The target is Gar1, an H/ACA RNA-protein complex protein from the Asgard group, and the binder is a nanobody. All structures and outcomes here come from computation, not from measurement.

Target sequence: MKKLGKVFVVNKNGNLLVKVTKTYRLNSIVVNQQLKRLGKIVDIIGPAKNPYLVINARDAETKPSKGETVYLMDRPSKKPSSSKRKSYSRPKTKK

Starting design: QVQLQESGGGLVQPGGSLRLSCAASGTLVWKYTMGWYRQAPGKERELVASITSHGELKYAESVEGRFTISRDNVKNTLYLQMNSLKPEDTAMYYCRDVYSGSWGQGTQVTVSS

The two are predicted to dock like this:
């Protein structure tokens, strides 16, 4: 799963702020390091160089904490994959 | 309705092996991120191993090199192979569909001489 960043603020209204370096899709699901669901990205705020994700965590599976690392949940797969590495069948060329 | 049924737990001596199975219905083990969790008495439920929807594997540090998560897409079943078992591995083990948030009922693993 893709690492988003650490929880910067846990608001009393049930929103989390996560400082990021790029934008992400609204309504993307966010999980913690234990893969427990925290909520969805509902907004992106702040300066363009240092945006914050706003995550609605009112229905979080577990109580989120300031400083906790959060992740973007993987999208559902469209076809079966082997645990033996689809990534190895493809290029080692990187810039 | 997602249903997950664990099996394969039991009593084993230190150094022994067990293979846990999780039969799934109402979800597909290859389509969504799946995980194995465990809960020892007096402790919180912790992630042991996960396999993502695109097949990426992750293990807790305490079990890496000893445990292997895998799946059978035809049987729609998730597995946890547990080798070199230690008393510290004693816990109730749970299968989970991370996308839906659904849990199985658990299977007990007890490592004792």
């Amino acid at each position: 799963m893709k690492k988003l960043g650490k929880v910067f603020v846990v608001n009393k209204n049930g929103n989390l702020l996560v400082k990021v370096t790029k934008t992400y899709r609204l309504n993307s699901i966010v999980v913690n390091q234990q893969l427990k669901r925290l909520g969805k990205i509902v907004d992106i705020i702040g300066p363009a160089k240092n945006p914050y994700l706003v995550i609605n965590a009112r229905d979080a599976e577990t109580k989120p904490s300031k400083g906790e690392t959060v992740y973007l949940m993987d999208r559902p797969s469209k076809k079966p994959s082997s645990s033996k590495r689809k990534s190895y069948s493809r290029p080692k060329t990187k810039k | 309705q997602v249903q997950l049924q664990e099996s394969g737990g039991g009593l084993v001596q230190p150094g022994g092996s067990l293979r846990l199975s999780c039969a799934a219905s109402g979800t597909l083990v290859w389509k969504y991120t799946m995980g194995w969790y465990r809960q020892a008495p007096g402790k919180e439920r912790e992630l042991v191993a996960s396999i993502t929807s695109h097949g990426e594997l992750k293990y807790a540090e305490s079990v890496e090199g000893r445990f292997t998560i895998s799946r059978d897409n035809v049987k729609n079943t998730l597995y946890l192979q547990m080798n070199s078992l230690k008393p510290e591995d004693t816990a109730m083990y749970y299968c989970r569909d991370v996308y839906s948030g659904s849990w199985g009922q658990g299977t007990q693993v007890t490592v004792s001489s």

Residues are numbered sequentially along each chain, not by an antibody scheme. In the starting model, the binder's CDR1 lies along the target's loop from P76 to P80, and CDR2 hydrogen-bonds to the target's D74 and R75. Framework residues Y37 and L47 hydrogen-bond to the target's Q34, while CDR3 reaches the target's L35, R37, E61, M73 and P76. Each variant is built on the best design so far and compared with it, and its edits are kept only if it does better.

After T52N, S53G and H54R in CDR2, does the binder bind more or less avidly? More avidly, the prediction says. N52 keeps the hydrogen bond to the target's D74, while R54 only grazes that residue, to which histidine was bonded. G53 trades serine's contacts with the target's R75 and S77 for a backbone hydrogen bond to S81. Glycine's flexibility may help the binder settle into its shifted position, but no edit can be credited alone. All three carry forward.

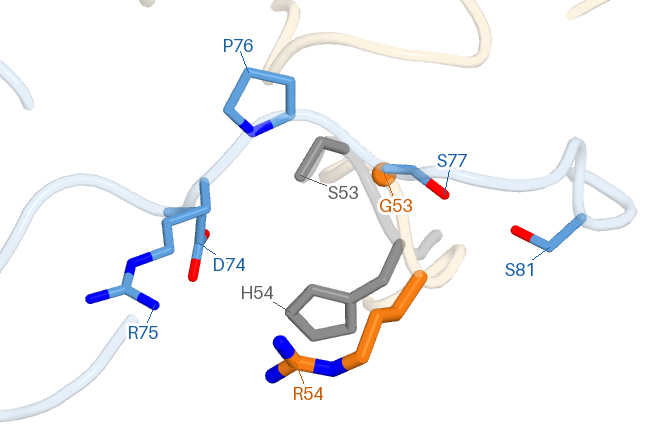
S53G and H54R near the target's D74, R75 and S81, with old side chains gray, new ones orange and target residues blue. Dashes in these pictures mark polar contacts in a single prediction; a bond that most other predictions lack is treated as absent in the text.

Could Y32K, S50T and K58S give a tighter hold? No, a much looser hold is predicted. K32 still meets the target's P76, T50 rests against L35, and S58 gives up a faint touch on M1. The binder's N52 loses its close fit against the target's D74, but contacts are gained elsewhere, so the size of the drop is unexplained.

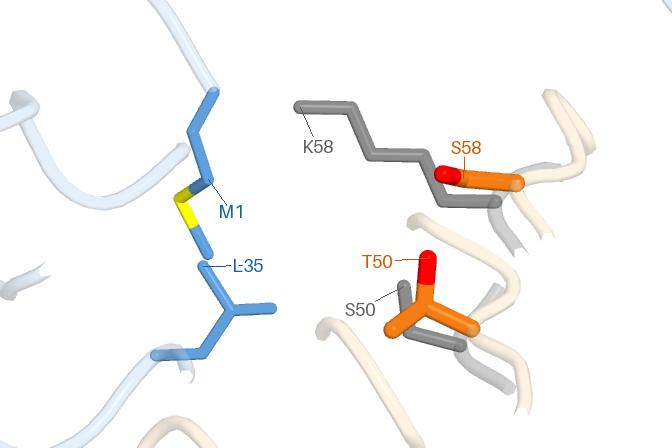
K58S and S50T with the target's M1 and L35.

Do K31L, R54K and K58Q favour or disfavour binding? They strongly disfavour it in the model. L31 in CDR1 still touches the target's P76 but loses the backbone hydrogen bond to S77, and neither K54 nor Q58 finds a steady partner. The binder's E56 also comes near the target's D74, where like charges may repel.

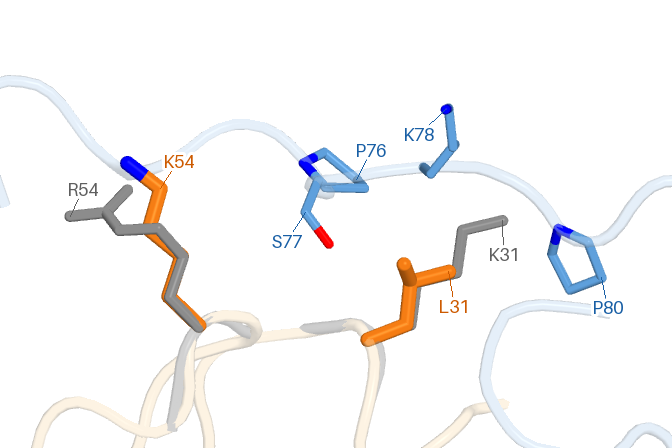
K31L and R54K near the target's P76 and S77, with the old binder laid onto the new pose.

In which direction do G53S, R54F and G55S push predicted binding? Downward. S53 regains its original contacts with the target's R75 and S77 but loses the bond to S81, which S55 still hydrogen-bonds. F54 merely brushes S81 and offers no positive charge to the target's D74, a possible cost.

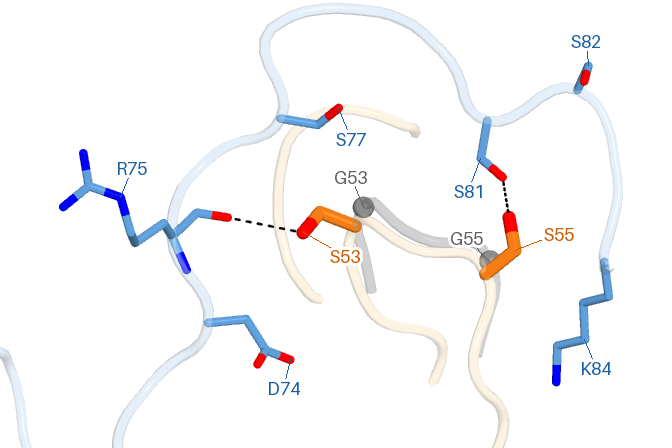
G53S and G55S with the target's R75, S77 and S81.

Would the variant with G53L, L57W and R96K bind weaker or stronger than the best design so far? Much weaker, by prediction. K96 in CDR3 preserves arginine's bonds to the target's L35 and E61, and W57 reaches K92 and T93. L53 presses against the target's D74, P76 and S77, the binder moves, and its N52 loses D74. Leucine may be too bulky here.

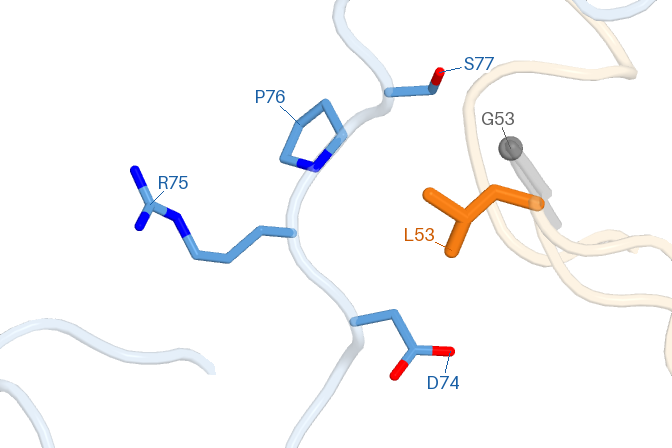
G53L with the target's D74, P76 and S77.

Do K31T, Y32F and N52D leave binding intact? No, they are predicted to impair it severely. F32 keeps the contact with the target's P76, but T31 loses the backbone bond to S77. D52 replaces a hydrogen bond to the target's D74 with a negative charge beside it, probably a repulsive pairing.

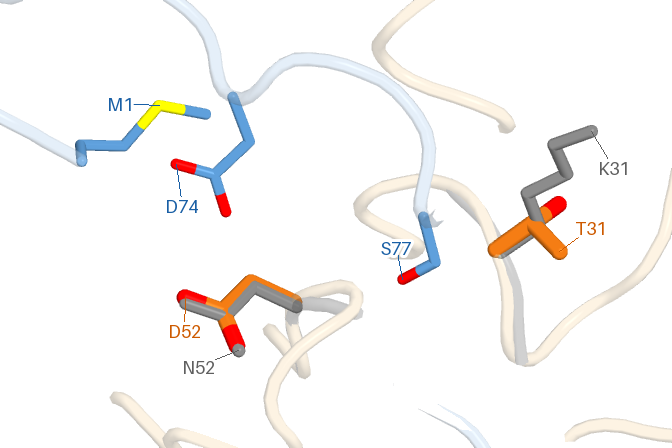
K31T and N52D near the target's D74 and S77, with the old binder laid onto the new pose.

After W30F, G53S and R54S, is binding more or less avid? Far less avid, the model suggests. F30 still lies against the target's K79 and P80, S53 again bonds to the backbone of R75, and S54 no longer reaches D74. The binder repositions and its Y99 leaves the target's P76, though which edit is responsible is unclear.

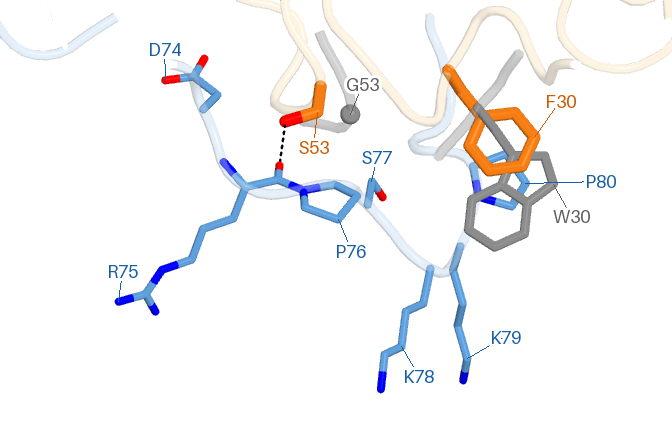
W30F and G53S along the target's D74 to P80.

Could G53D and L57M tighten the hold? No, the computed hold is far looser. M57 makes no lasting contact. D53 hydrogen-bonds to the target's S77 but puts an acid next to D74, and as the binder shifts, its N52 lets go of D74. Charge repulsion is again a likely contributor.

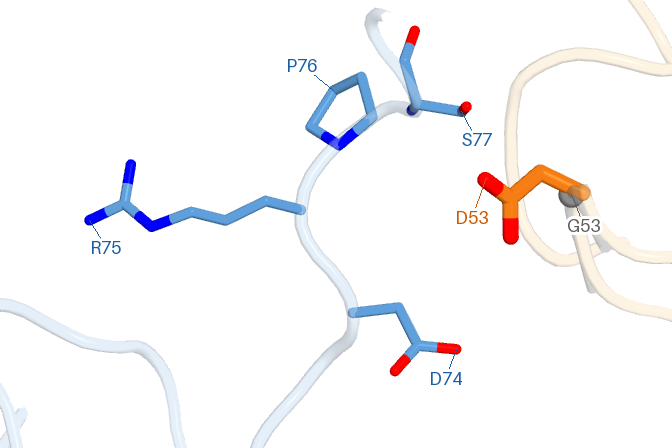
G53D near the target's D74 and S77, with the old binder laid onto the new pose.

Do Y32S and R96Y favour binding? They are predicted to disfavour it heavily, and the binder cannot be placed reliably. The new contacts are therefore unknown. Serine offers the target's P76 little surface, and tyrosine cannot reproduce the salt bridge from the binder's R96 to the target's E61, so either loss could matter.

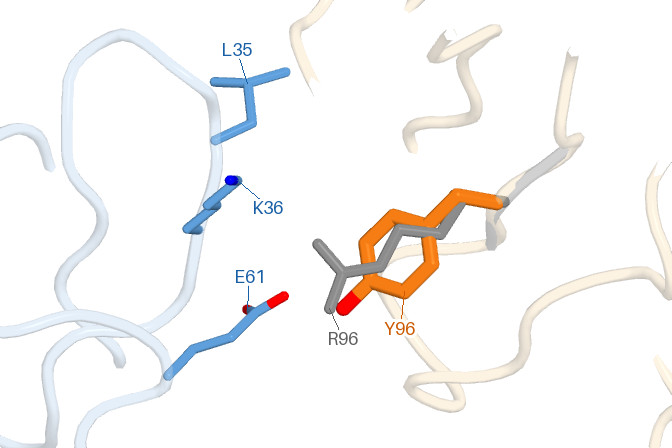
R96Y near the target's L35 and E61, with the variant laid onto the earlier design's pose.

Which way do T33Y and V98L push binding? Sharply downward in the prediction. Both larger side chains add contact: Y33 covers the target's L35, M73 and D74, and L98 meets L35 as well as M73. Yet the binder's R96 loses its bond to the L35 backbone, and its E56 nears the target's D74. The extra bulk may disturb neighbouring contacts.

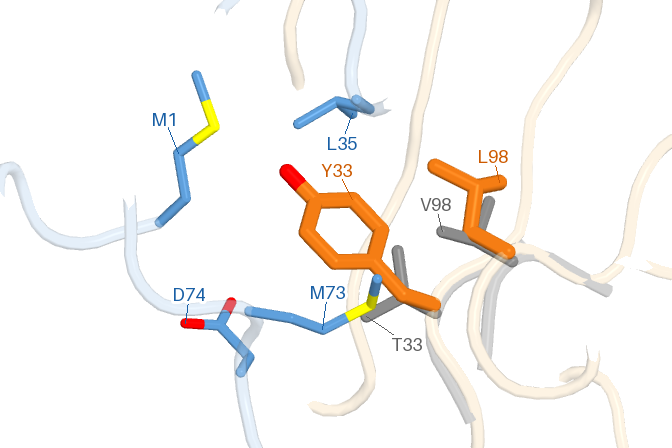
T33Y and V98L with the target's L35, M73 and D74.

Would the variant with S50K and Y99W bind weaker or stronger? Much weaker is the expectation, and no trustworthy arrangement emerges. Before the edits, S50 sits just within reach of the target's L35, and Y99 rests on M73 and P76 while bonding to R37 through its backbone. A long, charged lysine or a larger ring may not fit.

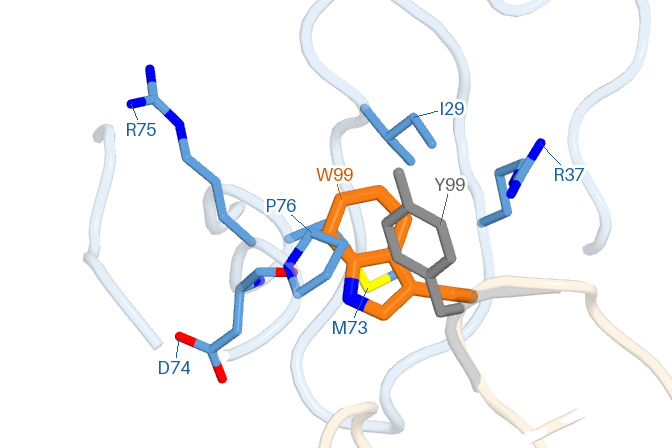
Y99W near the target's R37, M73 and P76, with the variant laid onto the earlier design's pose.

Do Y32V and T33P in CDR1 leave binding intact? Yes, and they are predicted to improve it. V32 keeps the contact with the target's P76 using a smaller side chain, P33 skims M73 and D74, and the binder's K31 now nestles against the target's S77. Proline and branched valine may steady the loop, though their effects cannot be separated. Both join the best design so far.

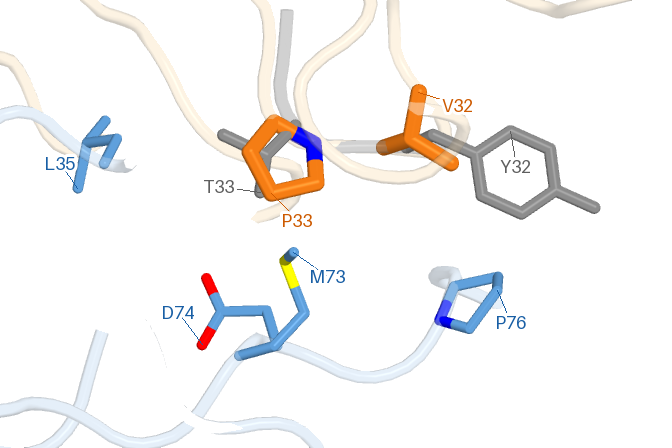
T33P and Y32V with the target's M73, D74 and P76.

After W30M, R54K and Y99F, does the binder bind more or less avidly? Less avidly, according to the model. M30 only brushes the target's S77 to P80 stretch, which tryptophan covers broadly. In the best design so far, R54 now forms a salt bridge with the target's D74, and K54 loses it despite having the same charge. In the shifted complex, F99 keeps the target's P76 and bonds to R37 but leaves M73.

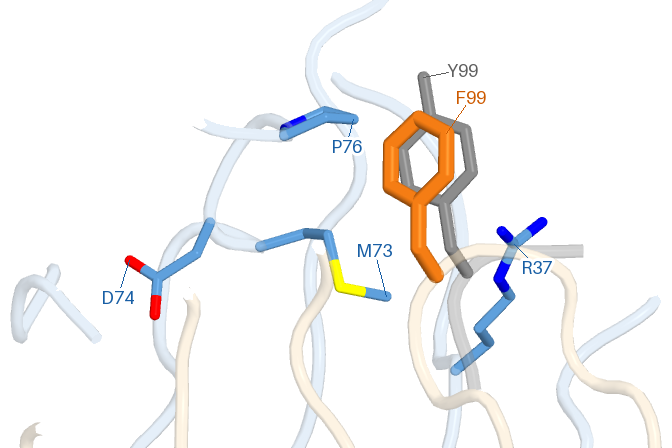
Y99F with the target's R37, M73 and P76.

Could K31R, P33R and V98E give a tighter hold? No, a far looser one is expected. R31 adds a hydrogen bond to the target's S77, R33 forms a salt bridge with D74, and E98 bonds to R37 through its backbone. However, the binder's Y37 and L47 lose their hydrogen bonds to the target's Q34, and E98 sets a charge against nonpolar L35 and M73. These costs may outweigh the gains.

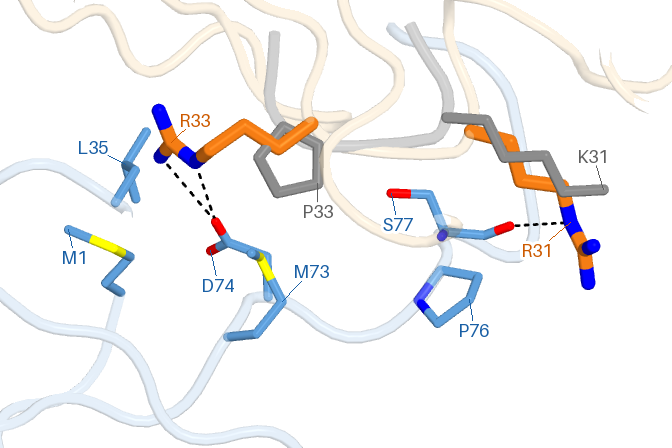
K31R and P33R with the target's D74, P76 and S77.

Do S50G, G53D and G55D favour or disfavour binding? The calculation has them strongly disfavouring it. G50 and D55 have no stable target contact, and D53 once more brings negative charge beside the target's D74. The binder shifts, perhaps in response, parting its W30 from the target's S77 and its K31 from P76.

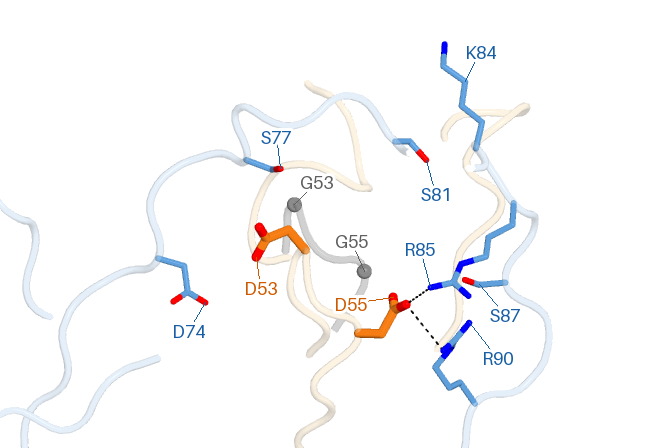
G53D and G55D near the target's D74, S77 and S81.

In which direction do P33T, G53S and V98F push binding? Steeply downward, as modelled, with no dependable placement of the binder. T33 and S53 restore starting residues, so suspicion falls on F98, which may be too large for valine's spot against the target's L35 and M73. It is not tested alone.

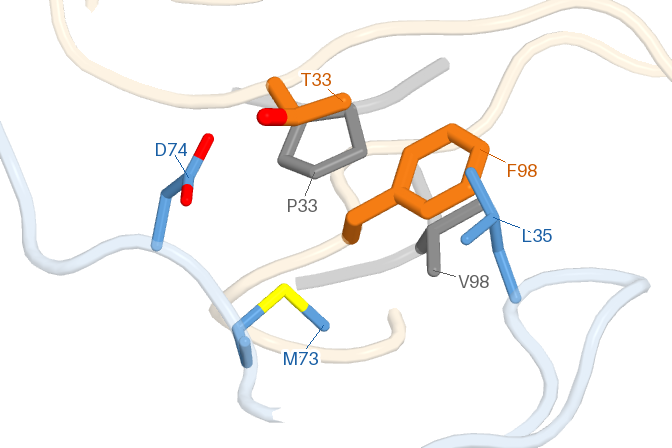
V98F and P33T with the target's L35, M73 and D74.

Would the variant with P33H and N52V bind weaker or stronger? Far weaker, the prediction indicates. H33 touches the target's M1, where proline lay near M73 and D74. Valine's side chain cannot make asparagine's hydrogen bond to the target's D74, and the binder's R54 loses its salt bridge too, probably leaving that acid poorly partnered.

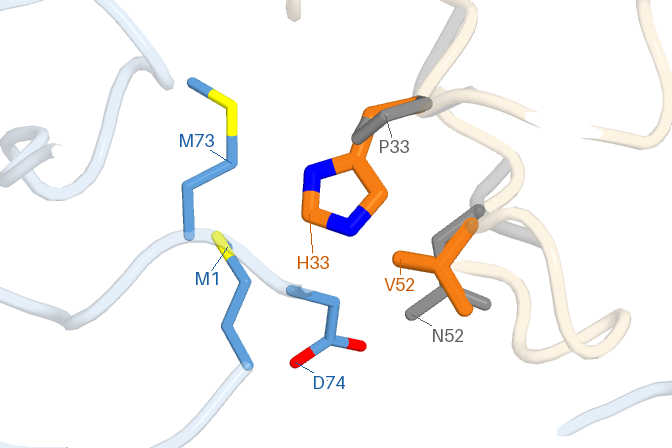
P33H and N52V with the target's M1, M73 and D74.

Do W30F, K31M and R54N leave binding intact? No, predicted binding suffers greatly. F30 retains only the target's P80 from tryptophan's broad footprint. M31 keeps the backbone bond to the target's S77 but no longer fits closely against the loop, and neutral N54 loses the bonds to D74 and S81. Each loss plausibly contributes.

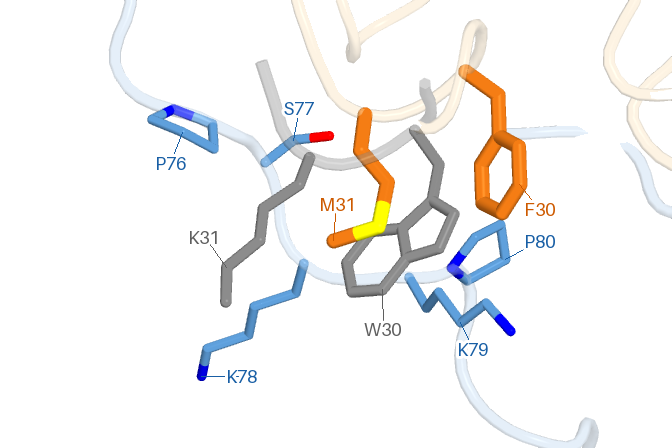
W30F and K31M along the target's P76 to P80.

The best design overall carries Y32V, T33P, T52N, S53G and H54R. It is predicted to bind far better than the starting design, and its interface is modelled with confidence.

Final design: QVQLQESGGGLVQPGGSLRLSCAASGTLVWKVPMGWYRQAPGKERELVASINGRGELKYAESVEGRFTISRDNVKNTLYLQMNSLKPEDTAMYYCRDVYSGSWGQGTQVTVSS

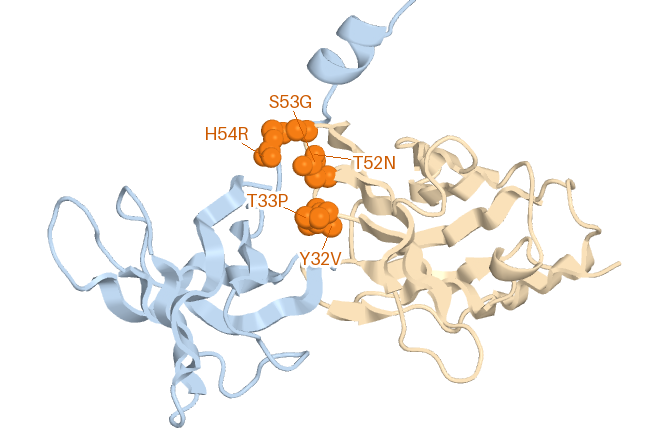
The whole final complex, with the target pale blue, the binder pale orange and the side chains that differ from the start as orange spheres.

What does this target want from a binder? Because edits come in groups, single-position preferences are inferences. Along the target's P76 to P80 loop, the predictions favour the broad ring of W30, the close fit and backbone bond of K31, and compact V32 followed by P33. Around the target's D74, they favour a neutral hydrogen-bond donor, N52, and a positive partner, R54, with glycine between them.

On the target's nonpolar L35, M73 and P76, the predictions favour modestly sized V98 and aromatic Y99, while positively charged R96 pairs with the target's E61. The binder's Y37, L47 and R96 also hydrogen-bond to the target's Q34 and L35, bonds that appear worth preserving. The predictions weigh against acids at binder positions 52 and 53, bulk at 33, 53 and 98, and new contacts gained at the expense of these existing ones.